A glycine sits just past the end of a helix in this fragment of cytoplasmic dynein heavy chain from Saccharomyces cerevisiae, leaving a stretch of backbone with no side chain to shield it. Our binder, a 113-residue nanobody, is modelled against that loop and the nearby helices.

Target: GSHMKSIQDCEPTILEAQRGVKNIKKQQLTEIRSMVNPPSGVKIVMEAVCAILGYQFSNWRDIQQFIRKDDFIHNIVHYDTTLHMKPQIRKYMEEEFLSDPNFTYETINRASKACGPLYQWVNAQINFSKCLENVDPLRQE

Starting design: DVQLVESGGGLVQPGGSLRLSCAASESLSSYLFSAWYRQGPGEQRELVAVILTNGGTDYADSVKGRFTISRDNAKNMVYLLMSNLRPEDTAVYYCNRPVPPPWGQGTQVTVSS

Backbone model:
Amino acid sequence: GSHMKSIQDCEPTILEAQRGVKNIKKQQLTEIRSMVNPPSGVKIVMEAVCAILGYQFSNWRDIQQFIRKDDFIHNIVHYDTTLHMKPQIRKYMEEEFLSDPNFTYETINRASKACGPLYQWVNAQINFSKCLENVDPLRQE
Amino acid sequence: DVQLVESGGGLVQPGGSLRLSCAASESLSSYLFSAWYRQGPGEQRELVAVILTNGGTDYADSVKGRFTISRDNAKNMVYLLMSNLRPEDTAVYYCNRPVPPPWGQGTQVTVSS
């Protein structure tokens, strides 16, 4: 199949998205973490982030407890796509989130400025995963 | 608090079979997926198999057609049935925790004549 020379050819968008998440202001995170009834754009993007991290929560309270953890941003920024993001997980994300007409940058960023970078990170992870399928067949897989 | 205990490893001849089990001490209801990983001598840890709550599965190319992941939600158990084992399947096998995981001790699988 298609052969890319290195993982570095796939990385620019994911690295930019990671930087965006790092730059989310602490005050903005505190505001989200304290929401009792979040706008739907905030809830859906947090559900998508949790799903990439391996969690499926049925209510905002559980999501809220998860995003309040001190390592929440760290775990997003240091997420290892090659270890964790396999095609079936990517397909789940596409079917459950990316197909939703309300799952867009405009809707989510308008609901909270901190959520814009999180949306971008979700899309970047999916695109990076697709890009990696074409990387260097020398991986013996 | 939550414990994920791998078991079922052992020494097996090439071509043999093993069934690995992963037992949780509490409900896995918040986990979107369950997975098995492995780490061979001097190698990086790799994902071997994943099963999502909707039943979807995925496998590493090196094990497709030989390994089957399954889960029993009532028992909070995840299984990996390994068939037609090869020496290169020798590794410590770990069952999944969502990110961030403290990894468990794993279960050793050794395929040797």

Every structure and every effect on binding here is a computer prediction, not a measurement. Numbering runs sequentially along each chain rather than following an antibody scheme. Each step mutates the working design, the best version so far.

## Step 1: positions 34 and 56

Problem: What do S to D at position 34 and G to A at position 56 do to binding?

Solution: They are predicted to strengthen it, and both enter the working design. Position 34 in CDR1 has no stable target contact before or after. In CDR2, A56 gains a methyl group that rests against target Q88, which the glycine did not reliably reach. That may explain the gain, though the mutations are only tested together.

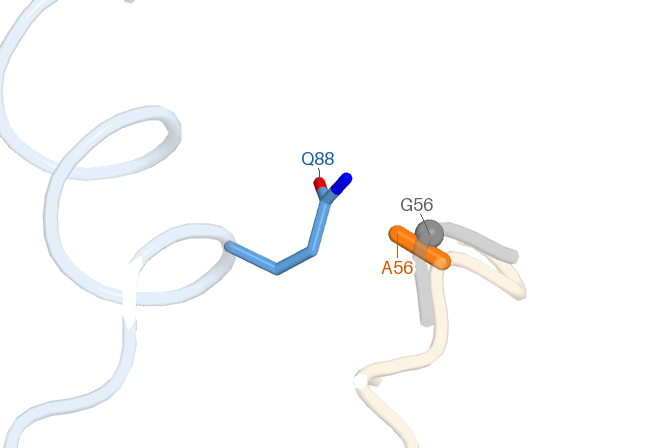
G to A at position 56 beside target Q88, with the old residue in gray, the new in orange and the target in blue. Throughout, dashed lines are the polar contacts of just the one model drawn; the text follows the consensus of the predictions, so the two can differ.

## Step 2: positions 32 and 54

Problem: Do L to Y at position 32 and N to S at position 54 make this a weaker binder?

Solution: Yes, much weaker by prediction, so both are dropped. The variant has no reliable bound structure. Binder L32 had nestled among target A51, G54, Y55, Q56 and Y92, with a backbone hydrogen bond to G54, while binder N54 only grazed Y92. Tyrosine may fit poorly in the leucine's place.

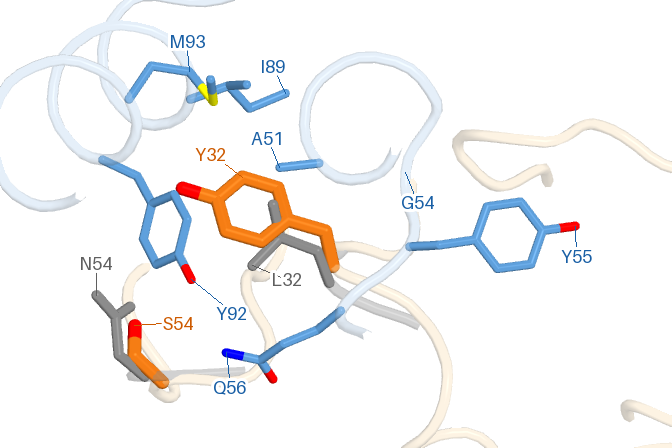
L to Y at position 32 and N to S at position 54, overlaid on the earlier pose near target A51, G54 and Y92.

## Step 3: positions 30, 31 and 57

Problem: Is the variant with S to D at position 30, Y to F at position 31 and T to I at position 57 an improvement or a regression?

Solution: A predicted improvement, and all three are kept. Binder D30 retains the backbone hydrogen bond to target Q56 and the contact with F57, although it brings a negative charge near target D62. Binder F31 still leans on target Y55 without the hydroxyl, and I57, like the threonine, only brushes target Q88. These contacts do not explain the gain.

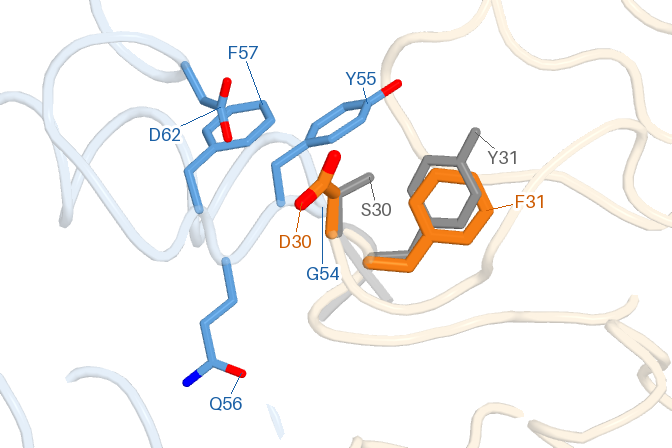
S to D at position 30 and Y to F at position 31, near target Y55, Q56, F57 and D62.

## Step 4: positions 29 and 32

Problem: What do S to G at position 29 and L to Y at position 32 do to binding?

Solution: They sharply weaken predicted binding and are discarded. Again the variant finds no convincing placement. Binder S29 hardly reached target Q56, so suspicion falls on the tyrosine shared with step 2, though glycine could also loosen CDR1.

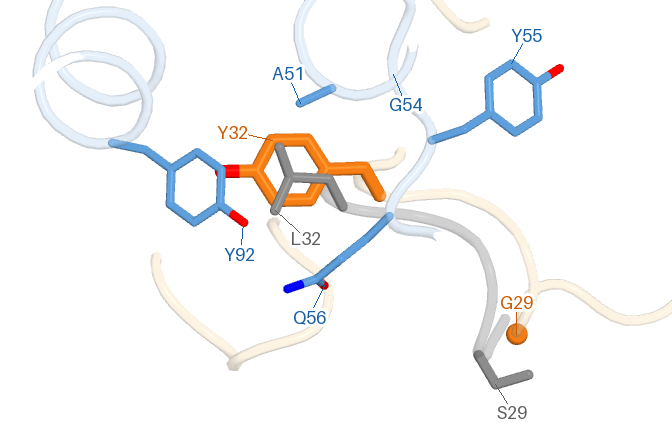
L to Y at position 32 and S to G at position 29, with target A51, G54, Q56 and Y92.

## Step 5: positions 32, 33 and 52

Problem: Do L to F at position 32, F to L at position 33 and L to M at position 52 weaken the binder?

Solution: Yes, greatly in the prediction, and none is kept. Binder F32 occupies the leucine's site, L33 still meets target G54 and I89, and M52 still meets target Q88, I89 and Y92. However, binder V50 and D58 lose target K86, and D58 loses its hydrogen bond to the Q88 backbone. Reshaping these hydrophobic side chains may shift CDR2.

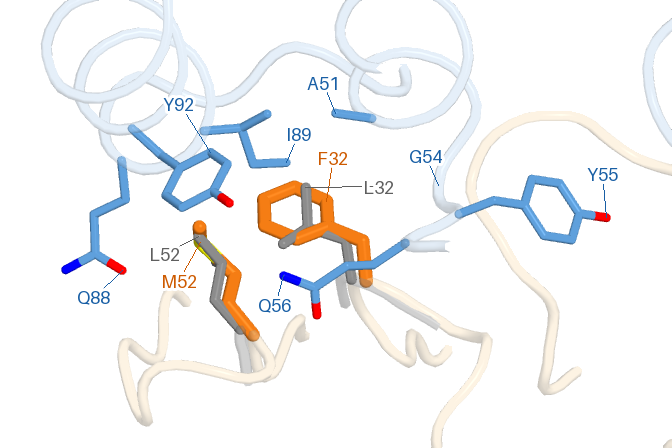
L to F at position 32 and L to M at position 52, against target A51, Q88, I89 and Y92.

## Step 6: positions 30 and 57

Problem: Is the variant with D to S at position 30 and I to A at position 57 a gain or a setback?

Solution: A predicted setback, so the working design stays. Binder S30 keeps the contacts with target Q56 and F57 and removes the like charge near D62. Position 57 skims target Q88 either way. Nothing in the contacts accounts for the loss.

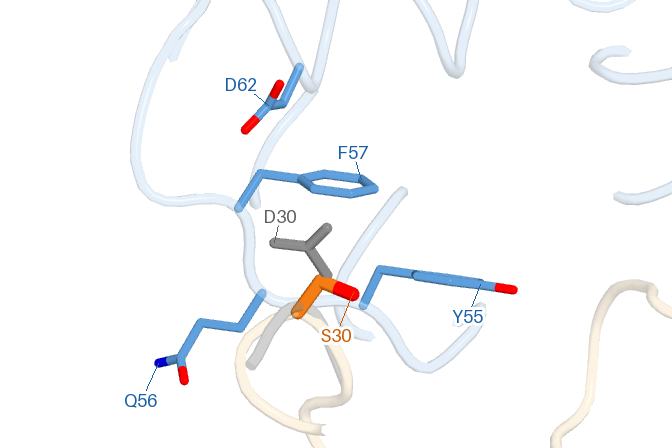
D to S at position 30, near target Q56, F57 and D62.

## Step 7: positions 30, 31 and 32

Problem: How do D to R at position 30, F to L at position 31 and L to M at position 32 affect binding?

Solution: Predicted binding falls steeply, and all are rejected. Binder R30 forms a salt bridge with target D62 but gives up F57. Binder L31 still touches target Y55, while M32 keeps its backbone bond to G54 but loses Q56. Binder D58 also slips off target K86. The attractive charge pair apparently cannot offset the other changes.

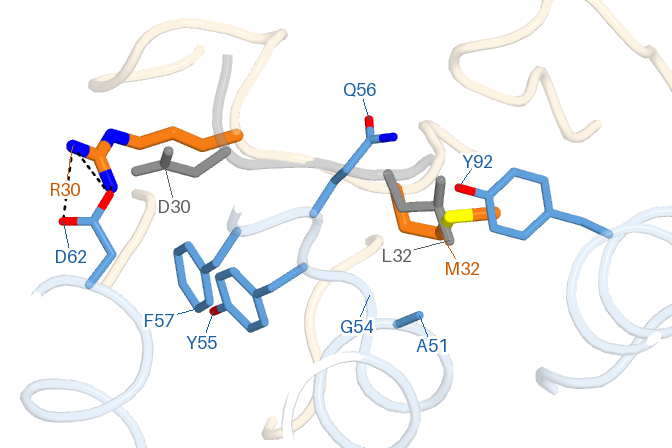
L to M at position 32 and D to R at position 30, with target G54, Q56, D62 and Y92.

## Step 8: positions 30 and 50

Problem: Do D to E at position 30 and V to I at position 50 make a weaker binder?

Solution: Yes, the prediction is weaker, and neither stays. Binder E30 holds target Q56 and F57 without crowding D62. In CDR2, the larger I50 touches target I89 instead of K86, and binder D58 loses both K86 and its hydrogen bond to Q88. As in step 5, a disturbed CDR2 is a plausible cause.

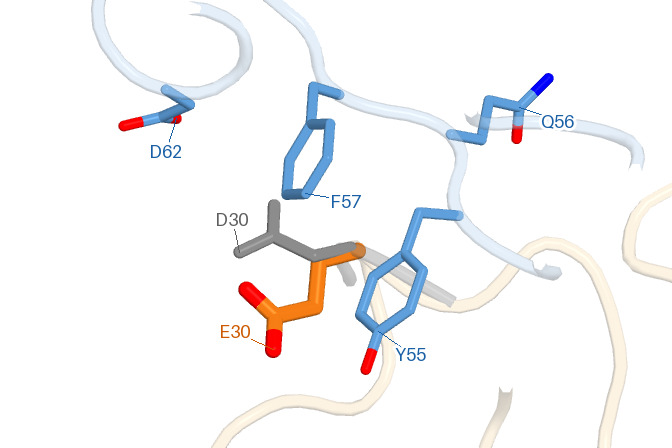
D to E at position 30, beside target Q56, F57 and D62.

## Step 9: positions 32 and 97

Problem: Is the variant with L to Q at position 32 and R to V at position 97 an improvement or a regression?

Solution: A large predicted regression, and it is set aside. No dependable complex emerges. Binder R97 in CDR3 had only fleeting contact with target G54, Y55 and H84. Glutamine would put a polar amide where leucine meets target A51 and Y92, a likely cost, although the arginine may matter too.

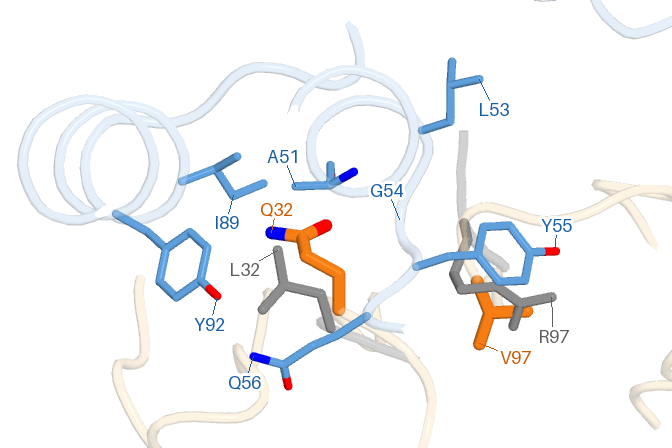
L to Q at position 32 and R to V at position 97, overlaid on the earlier pose near target A51, G54 and Y92.

## Step 10: positions 58 and 98

Problem: What do D to G at position 58 and P to L at position 98 do to binding?

Solution: They are predicted to weaken it and are left behind. Binder G58 loses target K86 and the hydrogen bond to Q88, which it now scarcely touches. Position 98 trades target L53, Y79 and H84 for Y55. Binder P101 picks up target H84, but L32 loses Y55, Y37 loses its packing on H84, and V50 loses K86. Removing the aspartate may unseat that edge of the interface.

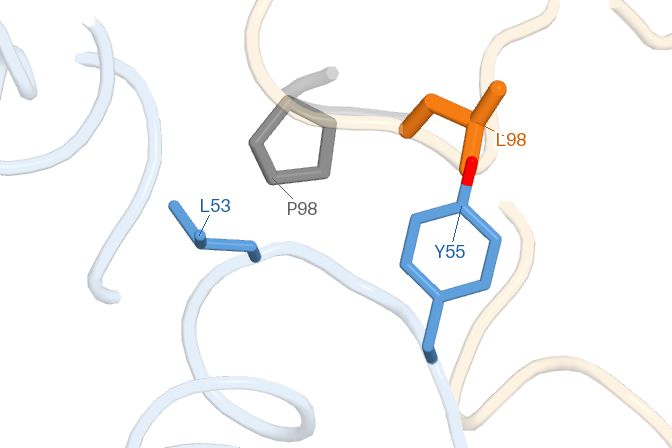
P to L at position 98 near target L53 and Y55, with the old binder overlaid on the new pose.

## Step 11: positions 29 and 98

Problem: Do S to E at position 29 and P to T at position 98 weaken the binder?

Solution: No, it is predicted to be stronger, and both join the working design. Binder E29 remains marginal to target Q56. Binder T98 moves to target Y55 as the leucine did, and again P101 gains H84 while L32 loses Y55. This time the contacts of binder D58, V50 and Y37 survive. Replacing the rigid proline may let CDR3 settle differently.

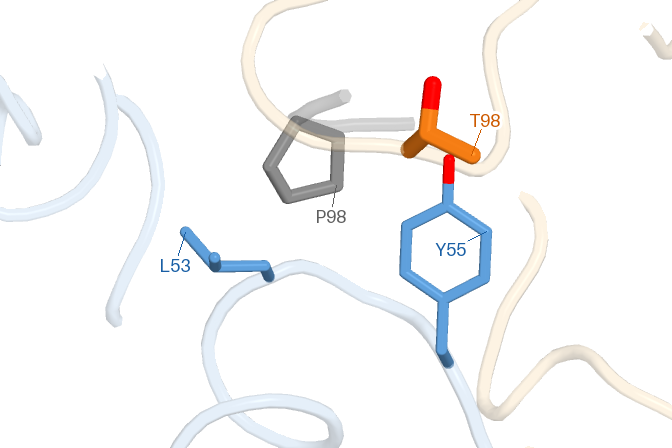
P to T at position 98 near target L53 and Y55, with the old binder overlaid on the new pose.

## Step 12: positions 33 and 57

Problem: Is the variant with F to L at position 33 and I to Y at position 57 better or worse?

Solution: Worse in the prediction, so it is dropped. Binder L33 keeps target I89 but loses G54, and Y57 stays at the fringe of Q88. Binder L47 gains target H84, while L52 and A56 lose Q88 and D58 loses P87. The phenylalanine ring may fill this space better, though the tyrosine could also disturb CDR2.

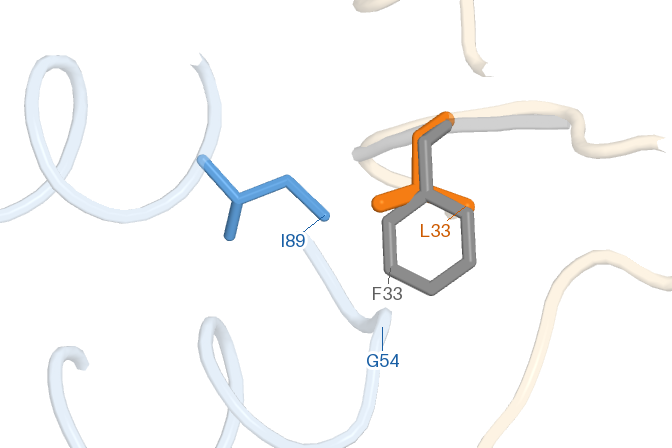
F to L at position 33, with target G54 and I89.

## Step 13: positions 52 and 99

Problem: What do L to V at position 52 and V to T at position 99 do to binding?

Solution: They weaken predicted binding considerably, and neither is kept. Binder V52 retains target Q88, I89 and Y92. Binder T99 retains target L53, Y79 and H84, including the backbone bond to L53. In CDR1, D30 drifts from target F57 and D62, and L32 loses Q56. A shorter side chain at 52 and a hydroxyl in a largely nonpolar spot may make poorer contacts with the same partners.

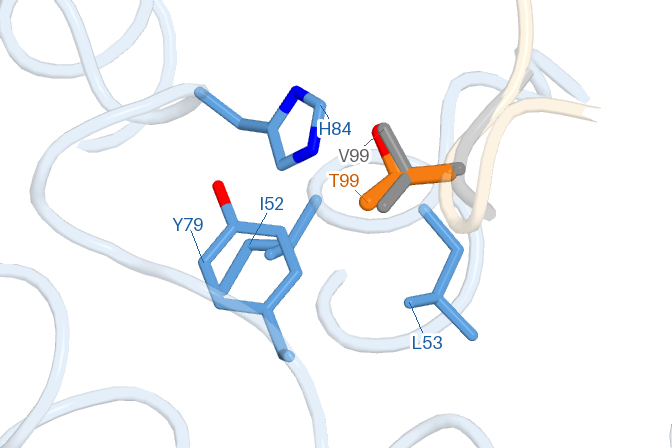
V to T at position 99, among target L53, Y79 and H84.

## Step 14: positions 29 and 30

Problem: Do E to S at position 29 and D to S at position 30 make this a weaker binder?

Solution: No, predicted binding is about the same, and the working design stands. Position 29 remains peripheral. Binder S30 leaves target F57 and sheds the like charge near D62, but keeps its backbone bond to Q56. This hints that the mutation at 98 mattered more in step 11, and the one at 57 in step 6.

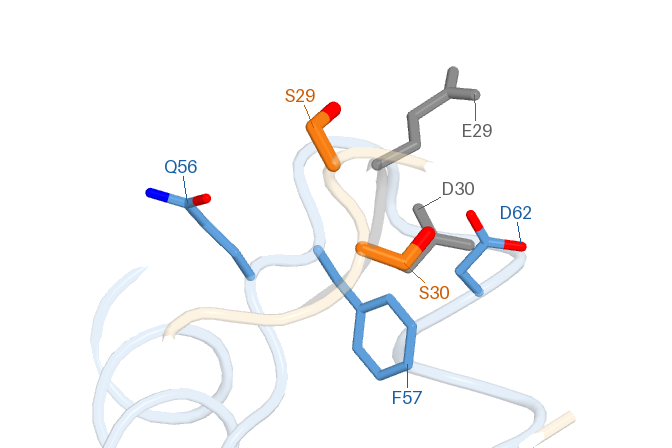
D to S at position 30 and E to S at position 29, near target Q56, F57 and D62.

## Step 15: positions 32, 99 and 100

Problem: Is the variant with L to M at position 32, V to I at position 99 and P to T at position 100 an improvement or a regression?

Solution: A severe predicted regression, and it is discarded. Binder M32 adds packing against target G54 and Y55, and T100 keeps N75. Binder I99 retains its neighbors but swaps the backbone bond to target L53 for one to H84, while P101 loses H84. The lost backbone pairing may matter, as may the methionine shared with step 7.

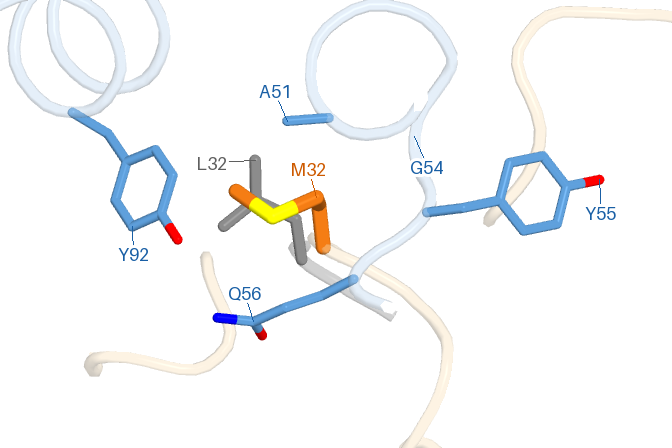
L to M at position 32, among target A51, G54, Y55, Q56 and Y92.

## Step 16: positions 33 and 98

Problem: How do F to D at position 33 and T to W at position 98 change binding?

Solution: Predicted binding collapses, leaving no trustworthy pose, and both are rejected. Aspartate puts a charge where binder F33 covered target G54 and I89, and tryptophan adds a bulky ring where T98 met target Y55. Either could disrupt the fit.

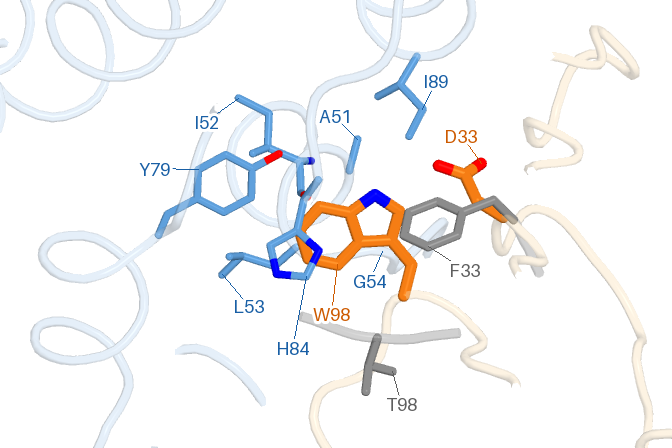
T to W at position 98 and F to D at position 33, overlaid on the earlier pose near target L53, G54 and I89.

## Step 17: positions 30 and 53

Problem: Do D to S at position 30 and T to S at position 53 weaken the binder?

Solution: No, predicted binding holds steady, and the working design is retained. Binder S30 behaves as in step 14, and L32 loses target Q56. Binder S53 preserves the threonine's hydrogen bond to Q56, suggesting that the methyl group is dispensable.

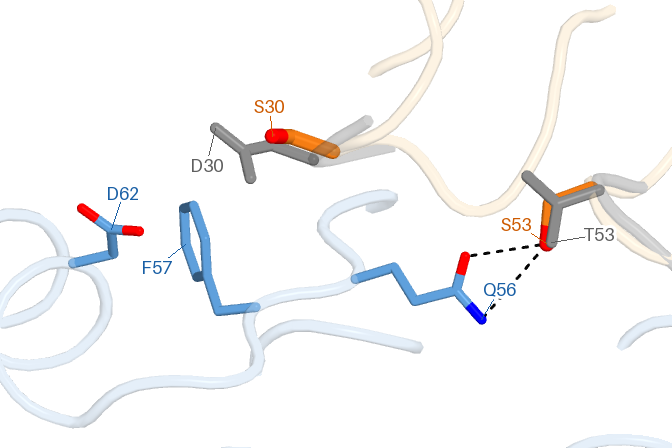
D to S at position 30 and T to S at position 53, near target Q56, F57 and D62.

## What this target wants

The best design is the one from step 11, carrying the mutations of steps 1, 3 and 11. It has a confidently modelled interface and is predicted to bind far better than the start.

Final design: DVQLVESGGGLVQPGGSLRLSCAASESLEDFLFDAWYRQGPGEQRELVAVILTNGAIDYADSVKGRFTISRDNAKNMVYLLMSNLRPEDTAVYYCNRTVPPPWGQGTQVTVSS

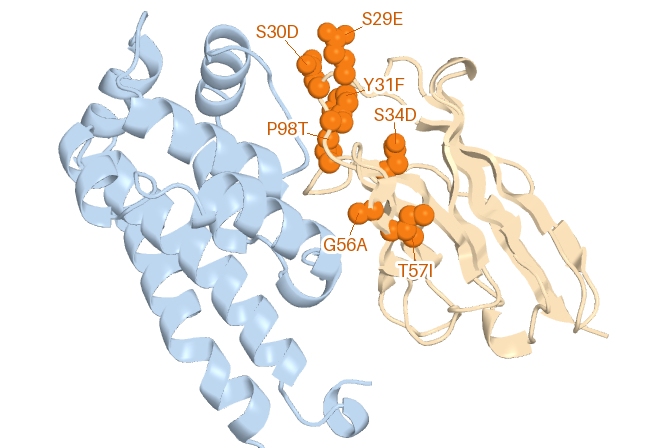
The final complex, with the target in pale blue, the binder in pale orange and side chains that differ from the start as orange spheres.

The predictions favor backbone pairing along the target's glycine loop: binder 99 to L53, 32 to G54 and 30 to Q56. Around it they favor well-fitted hydrophobic side chains: binder L32 against target A51 and Y92, F33 over G54 and I89, L52 against I89 and Y92, and V99 among L53, Y79 and H84. Every variant that replaces L32 fares far worse, though always alongside other mutations.

At the edges, the favored binder has Y37 hydrogen bonding to target H84, V50 against K86, and A56 and D58 on Q88, with the aspartate bonding to its backbone. F31 and T98 rest on target Y55. Serine appears tolerated at binder positions 29, 30 and 53.

The predictions argue against resizing the central hydrophobic residues, making them polar, or pulling binder D58 off its partners. An extra salt bridge or a longer list of contacts does not by itself promise better predicted binding.